Designing a minibinder for a Sulfolobus islandicus methyltransferase

The target is an FkbM family methyltransferase from Sulfolobus islandicus, possibly one domain of it.

Target sequence: MIFTYGKTRIEVPPGYEFVYYATFIAGEWDFLKVRKSDMVLDAGAFIGDFTVKVAKKAKEVVAVEPLPWAFQLLKKNVEMNELKNVVLVNKALYDVDGVKVKISDEGTASKIGIEVETTTVESLGKFSVVKMDIEGAEGKLFERREWLSYVKQKSYTVKRT

Starting minibinder: SAREALRRIARRMLERGEVPDPRELRRRARSFKSIDEIIEFLREVARILREIREEIGRIGSDEEDVRDYREVVREFLEVVKELFEIYREKR

Here is the predicted structure of the unmutated complex.
Amino acid sequence: MIFTYGKTRIEVPPGYEFVYYATFIAGEWDFLKVRKSDMVLDAGAFIGDFTVKVAKKAKEVVAVEPLPWAFQLLKKNVEMNELKNVVLVNKALYDVDGVKVKISDEGTASKIGIEVETTTVESLGKFSVVKMDIEGAEGKLFERREWLSYVKQKSYTVKRT
Amino acid sequence: SAREALRRIARRMLERGEVPDPRELRRRARSFKSIDEIIEFLREVARILREIREEIGRIGSDEEDVRDYREVVREFLEVVKELFEIYREKR
């Protein structure tokens, strides 16, 4: 189903219509104040609801989603909104670059599931705003504190999971 | 705590009758017999979500307070999920 919010359109798959209501109606991520100078990391971008909501306000958005079916919708939603400042990454955000990990159908680490390649925050760039919703992998990333030195807004959500 | 603060905001709205109890909404959703009733109820849930968002903004909640806001809102998002499940069954 395709929803419209102002000039923004988003396609959500059956069973996920609540994502539109969460991000656009309830404003789940609105506490993250994105400005035109911001380099944004959308880690665990899913279908791109946050990415398409903020991309026109940002300098650039790097959207990371390992789950292939969700990534295809993320790509479609970015293209449908004609966004030129979004970098799409079909990898799992991890503490080691360039290895293979298995993820479940829900996008969490698993011994059973699909194999995806990893990437690190450092390999993706330097970010001033970070949204991180990667289903419990966040702890490993915070052990390597280097990338946090570039985060200018203390508005990341990693500790909530 | 921030969780308690956000619960107090949502509780005040419920006590004032500004929003219905999400558990009651879930029970009402199960009784709908037509697509038109489901569509109208989705508009009502959207209105409730906007009112909660505006009330949080009026109070000037900070980032820590928003953490518990999500827990309150999730009950209404479950109503949305159930309504779309019913909508697909009746198509």
């Amino acid at each position: 189903m395709i929803f419209t919010y102002g000039k923004t359109r988003i396609e959500v798959p059956p069973g996920y219509e609540f994502v539109y209501y969460a991000t656009f109606i309830a404003g789940e991520w609105d506490f993250l104040k994105v400005r035109k100078s911001d380099m944004v990391l959308d880690a665990g971008a899913f279908i791109g609801d946050f990415t398409v909501k903020v991309a026109k306000k940002a300098k650039e958005v790097v959207a990371v989603e390992p789950l292939p079916w969700a990534f295809q919708l993320l790509k479609k939603n970015v293209e449908m909104n004609e966004l030129k400042n979004v970098v799409l990454v079909n990898k799992a955000l991890y503490d080691v670059d360039g290895v293979k990990v298995k993820i479940s159908d829900e996008g969490t680490a698993s011994k059973i599931g699909i194999e995806v390649e990893t990437t690190t925050v450092e390999s993706l760039g330097k970010f001033s705003v970070v949204k991180m919703d990667i289903e419990g992998a966040e702890g490993k990333l915070f052990e390597r504190r280097e990338w946090l030195s570039y985060v200018k807004q203390k508005s990341y959500t990693v500790k909530r999971t | 705590s921030a969780r308690e603060a956000l619960r107090r905001i949502a509780r005040r709205m419920l006590e004032r009758g500004e929003v219905p109890d999400p558990r009651e909404l879930r029970r009402r959703a199960r009784s709908f017999k037509s697509i038109d009733e489901i569509i109208e109820f989705l508009r009502e849930v959207a209105r409730i979500l906007r009112e909660i968002r505006e009330e949080i903004g009026r109070i000037g909640s900070d980032e820590e307070d928003v953490r518990d806001y999500r827990e309150v809102v999730r009950e209404f998002l479950e109503v949305v999920k159930e309504l779309f499940e019913i909508y697909r069954e009746k198509r």

All structures and binding outcomes here are computational predictions, and none has been measured.

The first variant is I35E/I39W, at two binder isoleucines in helix 3 that have no consistent contact with the target. Predicted binding is much weaker, and the starting design remains the parent sequence. The variant has no reliable placement on the target, so the effects of the added charge and the added bulk cannot be separated.

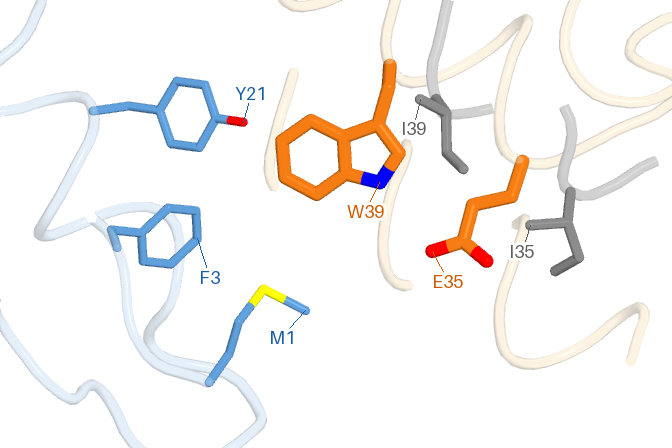
I35E/I39W overlaid on the parent's pose near target M1, F3 and Y21, with old side chains in gray, new ones in orange and target residues in blue. Throughout, dashed lines are the polar contacts of just the one model drawn; the discussion ignores those that don't recur across predictions.

I39W/R50K combines the tryptophan with an edit to binder R50, which just grazes target I25. This pair is predicted to weaken binding and is dropped. Neither new side chain engages the target, and the binder shifts. Its backbone gains hydrogen bonds to target Y21, but its R88 loses a salt bridge to target E17 and its Y69 a hydrogen bond to target A26, perhaps a poor trade.

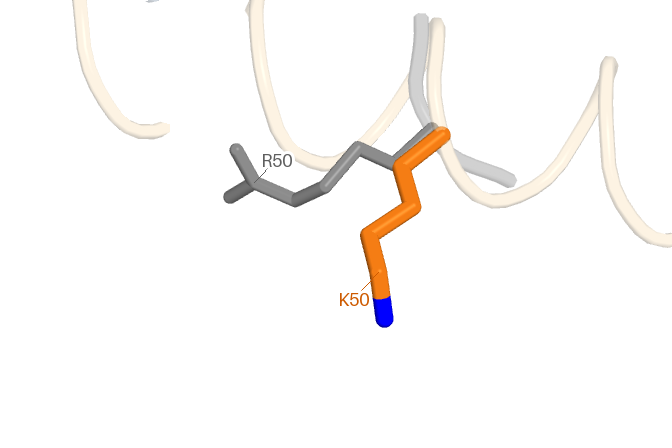
R50K, with the old binder overlaid on the new pose and no target residue close enough to show.

F76T replaces a phenylalanine in binder helix 4 that makes no lasting target contact. The variant is a better predicted binder and becomes the parent sequence. T76 does not engage the target either, but the pose changes, bringing binder I35 against target E17 and binder I39 against target Y20. Removing the large ring may let helix 3 settle more closely on the target.

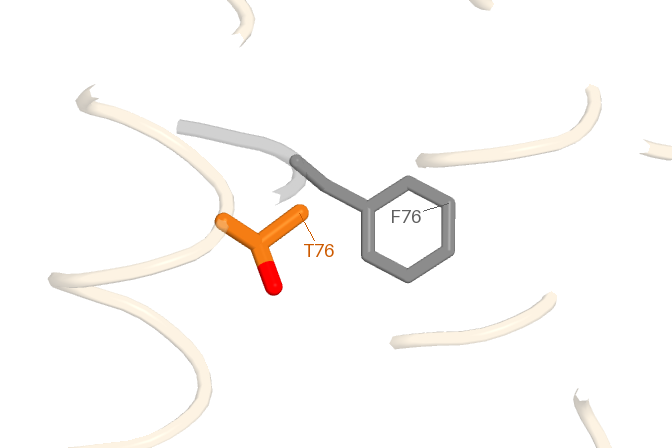
F76T, with the old binder overlaid on the new pose and no target residue within drawing range.

A10G/R50K/R67E changes three binder residues, none in regular contact with the target. Predicted binding drops sharply, so the parent stays. The replacements make no contacts, while binder A46 leaves target A26 and binder R88 loses a hydrogen bond to the backbone of target G15. Glycine can destabilize a helix, but the contacts do not identify a cause.

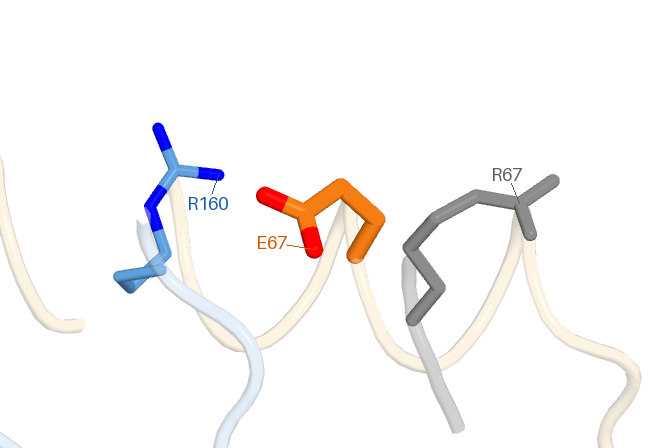
R67E shown with target R160.

In I39W/I56V, the outgoing I39 now rests against target F3, Y20 and Y21, while binder I56 makes no consistent contact. The result is a much poorer predicted binder, and it is set aside. W39 keeps none of those aromatic contacts, and binder I35 comes away from target E17. The tryptophan may fit badly where isoleucine sat, though I56V could contribute.

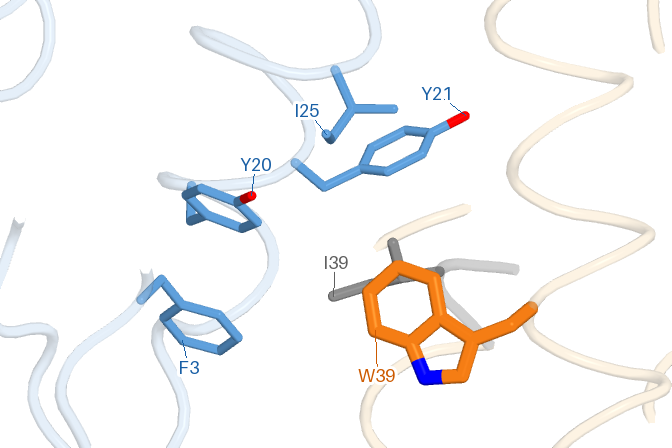
I39W beside target F3, Y20, Y21 and I25.

R28K/R43Y/L77A spans three binder helices. R28 in helix 2 has no target contact, R43 in helix 3 brushes target I25, and L77 in helix 4 lies against target F18, Y21, A22 and E28. Together the edits are predicted to strengthen binding, and all three join the parent sequence. Binder K28 makes no contact, Y43 leans on target I25, and A77 retains target F18 and Y21. The pose shifts, with binder I35 reaching target M1 and binder L42 reaching target I25. Tyrosine plausibly offers a better nonpolar surface while alanine allows a closer approach, but no edit can be credited alone.

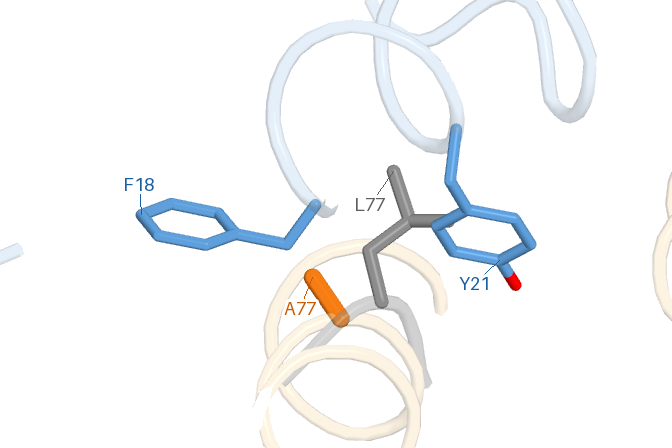
L77A near target F18 and Y21, with the old binder overlaid on the new pose.

Y43R/T76F restores two starting residues. In the parent, Y43 contacts target I25, and T76 now both touches and hydrogen bonds to target Y21. Predicted binding is far weaker, and the reversions are discarded. No dependable pose emerges. Phenylalanine cannot make threonine's hydrogen bond and may crowd the target's ring, while arginine is probably a poorer partner for a nonpolar isoleucine.

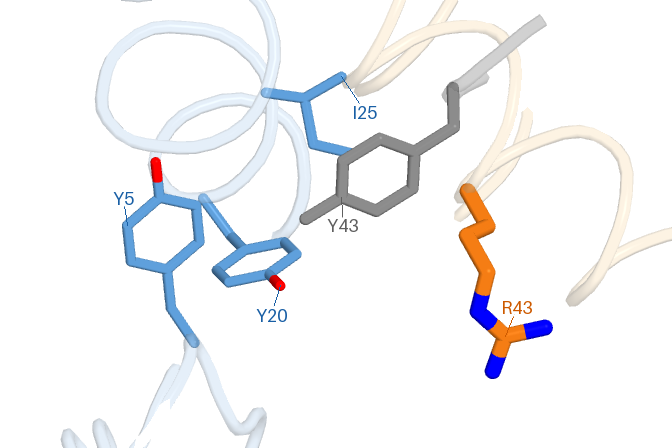
Y43R overlaid on the parent's pose, near target Y5, Y20 and I25.

Y43R/L49Q/T76F makes the same reversions at the residues facing target I25 and Y21, and also replaces binder L49, which only skims target Y21. This too is a much poorer predicted binder, leaving the parent unchanged. Its position on the target is again uncertain. Since the reversions do this by themselves, little can be learned about the glutamine.

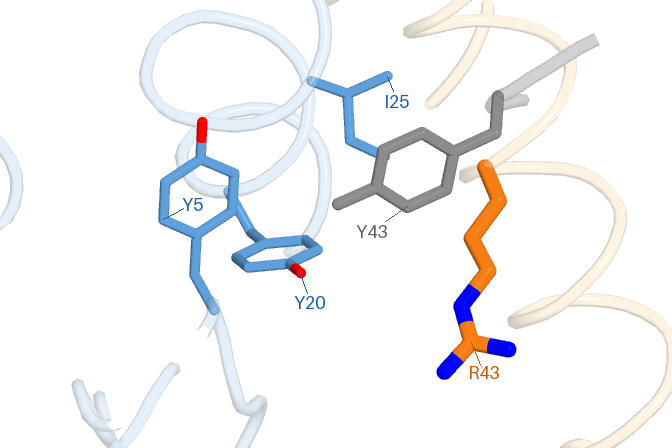
Y43R from the three-edit variant, overlaid on the parent's pose near target Y5, Y20 and I25.

Next comes I39W alone, replacing an isoleucine that sits against target F3 and Y20. The edit is predicted to weaken binding and is not kept. W39 holds both contacts and adds target E17, and the binder's backbone gains hydrogen bonds to target Y21. However, binder I35 loses target M1, L42 loses target I25, and T76 loses its hydrogen bond to target Y21. The large ring seems to be accommodated at its neighbors' expense.

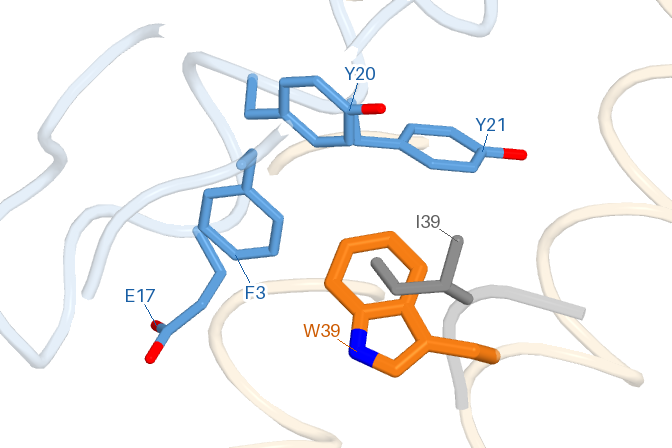
I39W among target F3, E17, Y20 and Y21.

L42V/Y43F/K81E edits three interface residues: L42 touches target Y21 and I25, Y43 touches target I25, and K81 touches target F18. Predicted binding weakens greatly, and the parent is retained. With no trustworthy pose, the cause is open. Valine shortens a nonpolar side chain, phenylalanine removes a hydroxyl, and glutamate puts negative charge near a target helix that already carries E17.

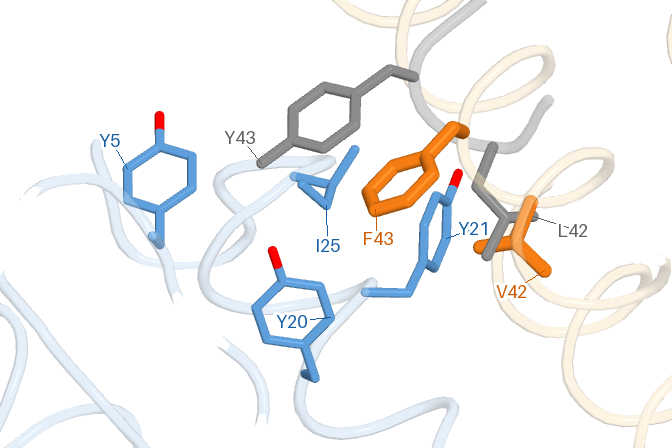
L42V and Y43F with target Y5, Y20, Y21 and I25.

P20A/D65L changes a loop proline and a helix 4 aspartate in the binder, neither of which contacts the target. Predicted binding is stronger, and both edits are carried forward. The new residues stay off the target, and the only contact change is that binder R53 no longer presses against target D30. The contacts do not explain the gain, although leucine favors a helix more than aspartate does and may steady the binder.

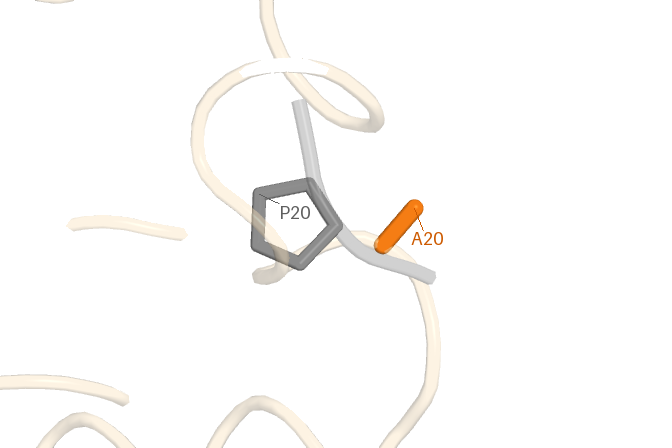
P20A, with the old binder overlaid on the new pose and no target residue near enough to draw.

R67W/R88V replaces two helix 4 arginines. R67 lightly touches target Y156 and V158, while R88 lies against target P14 and forms a salt bridge with target E17. The variant is a far poorer predicted binder and is dropped. W67 reaches target K159, but V88 contacts nothing, and binder I35 and I39 both lose target F3. Valine is short and uncharged, so the missing salt bridge is a likely contributor.

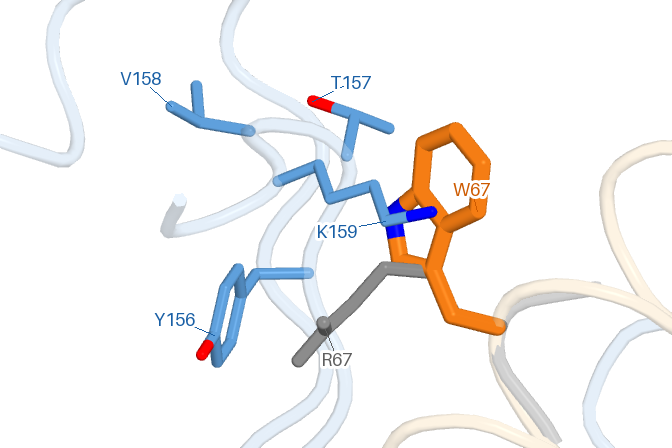
R67W alongside target Y156, T157, V158 and K159.

L42I/R67L alters the binder leucine against target Y21 and I25 and the arginine that grazes target Y156 and V158. Predicted binding is weaker, so neither edit stays. I42 keeps the same partners and L67 meets target V158, yet binder I35 loses target F3 and I39 loses target Y20. Isoleucine branches closer to the backbone than leucine, which may alter how helix 3 sits, though the two edits are not separated.

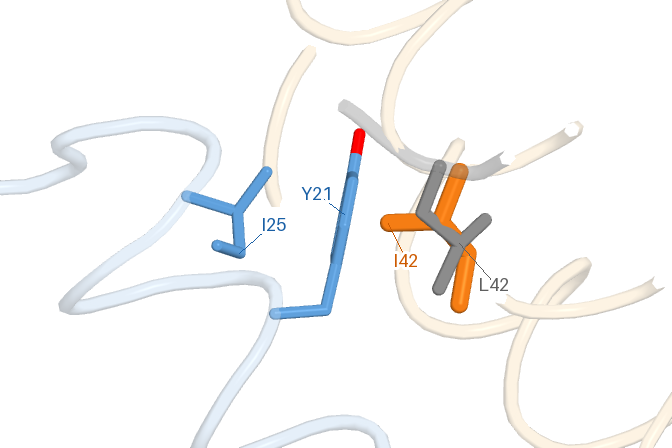
L42I next to target Y21 and I25.

I39W returns on the updated parent, where I39 still contacts target F3 and Y20. It is once more predicted to weaken binding, and isoleucine is retained. W39 again adds target E17, while binder I35 loses target M1 and F3 and binder L42 loses target I25. The recurring losses suggest that tryptophan is too bulky for the rest of helix 3 to stay seated.

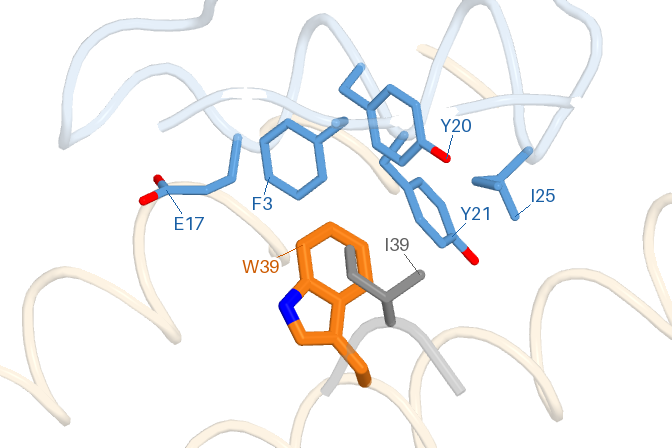
I39W with target F3, E17, Y20, Y21 and I25.

In Y69I/K81R, the outgoing Y69 touches target F31 and hydrogen bonds to the backbone of target A26, and K81 rests on target F18. The pair makes a much poorer predicted binder and is not adopted. R81 preserves the contact with target F18, but I69 makes none, and binder I35 and I39 slip off target F3. Isoleucine lacks tyrosine's reach and hydroxyl, making it the likelier cause.

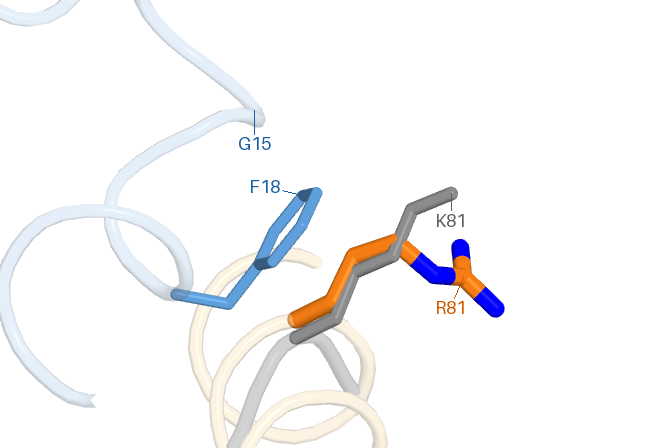
K81R near target G15 and F18.

M13W enlarges a methionine in binder helix 1 that makes only glancing contact with target Y21. Predicted binding is essentially unchanged, and the parent keeps its methionine. W13 does settle against target Y21, but that ring is already met by binder L42, T76, A77 and V80, so further coverage may add little.

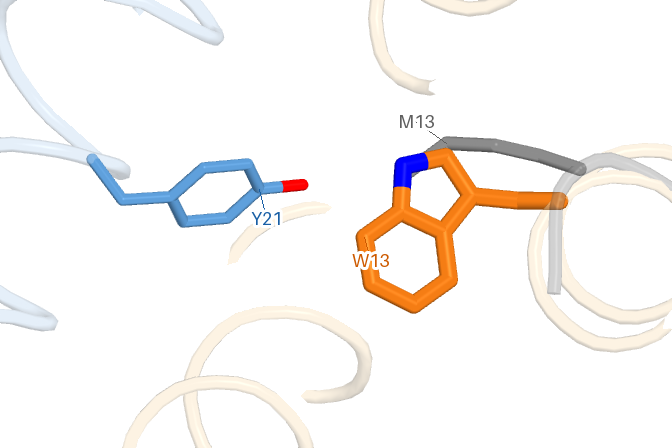
M13W beside target Y21.

R67W/R70K/R74F changes three arginines along helix 4. R67 skims target Y156 and V158. R70 and R74 each form a salt bridge with target E28 and a hydrogen bond with target T157; R70 also touches target W29 and bonds to the backbone of target Y156, and R74 pairs with target D133. These edits are predicted to weaken binding, and the arginines stay. W67 lies along target Y156 to V158, and K70 keeps some contacts and bonds to target S155, but F74 leaves the interface. The salt bridges of both R70 and R74 are gone, and added nonpolar contact apparently cannot compensate on this acidic patch.

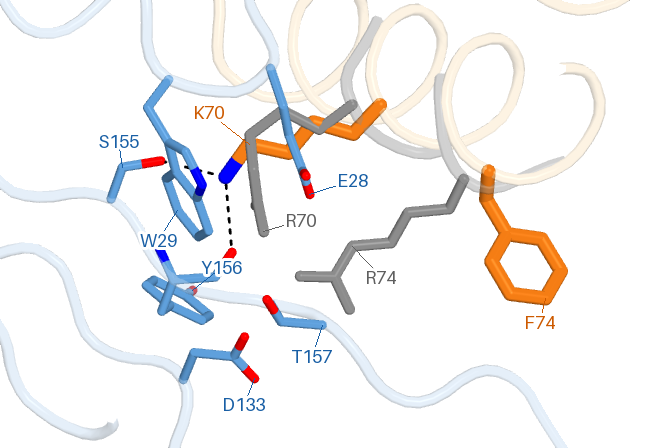
R70K and R74F with target E28, W29, D133, S155, Y156 and T157.

M13L/R53F/R74Q replaces M13, which brushes target Y21, and R74, with its links to target E28, D133 and T157. It also replaces R53 in helix 3, which touches target G27 and F31, hydrogen bonds to the backbone of target A26 and forms a salt bridge with target D30. Predicted binding is much weaker, and the parent stands. L13 and Q74 make no contacts, while F53 touches target A26 and E28 without any polar bond. Removing two positive charges from the target's acidic surface probably accounts for much of the loss.

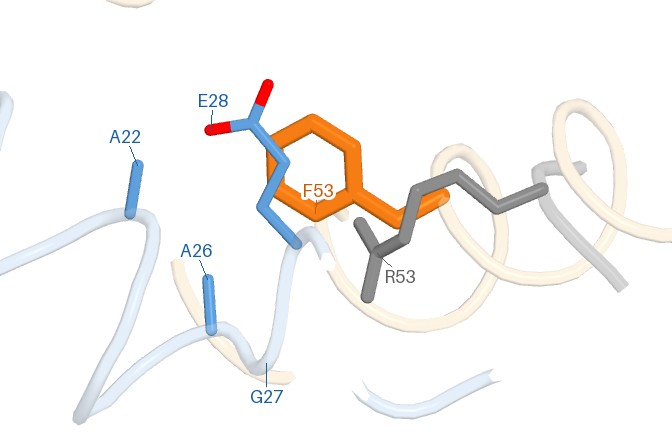
R53F near target A22, A26, G27 and E28, with the old binder overlaid on the new pose.

The best design carries P20A/R28K/R43Y/D65L/F76T/L77A. It is a far better predicted binder than the starting design, and its interface is modelled with confidence.

Final minibinder: SAREALRRIARRMLERGEVADPRELRRKARSFKSIDEIIEFLYEVARILREIREEIGRIGSDEELVRDYREVVRETAEVVKELFEIYREKR

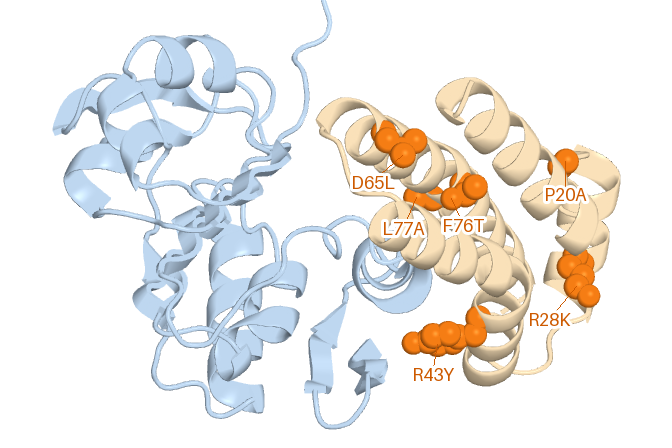
The final complex, with the target in pale blue, the binder in pale orange and side chains that differ from the start as orange spheres.

The predictions favor a binder that lays helices 3 and 4 around the target's helix from E17 to A26, with side chains sized to fit. On helix 3, that means medium nonpolar residues, I35, I39 and L42, against target M1, F3, Y20, Y21 and I25, plus Y43, which covers target I25 and hydrogen bonds to target Y20. On helix 4, compact T76, A77 and V80 meet target F18 and Y21, with threonine adding a hydrogen bond.

Around this core, the predictions favor long, positively charged side chains facing the target's acids: binder R53 for target D30, R70 and R74 for target E28, R74 also for target D133, and R88 for target E17. Binder Y69 supplies a ring for target F31 and a hydroxyl for the backbone of target A26. These residues were only changed alongside others, so their individual importance is less certain.

The predictions argue most clearly against bulky aromatics at binder positions 39 and 76, and also against trading the salt-bridging arginines for neutral residues. An extra contact seems to be worth little if it unseats the neighboring ones.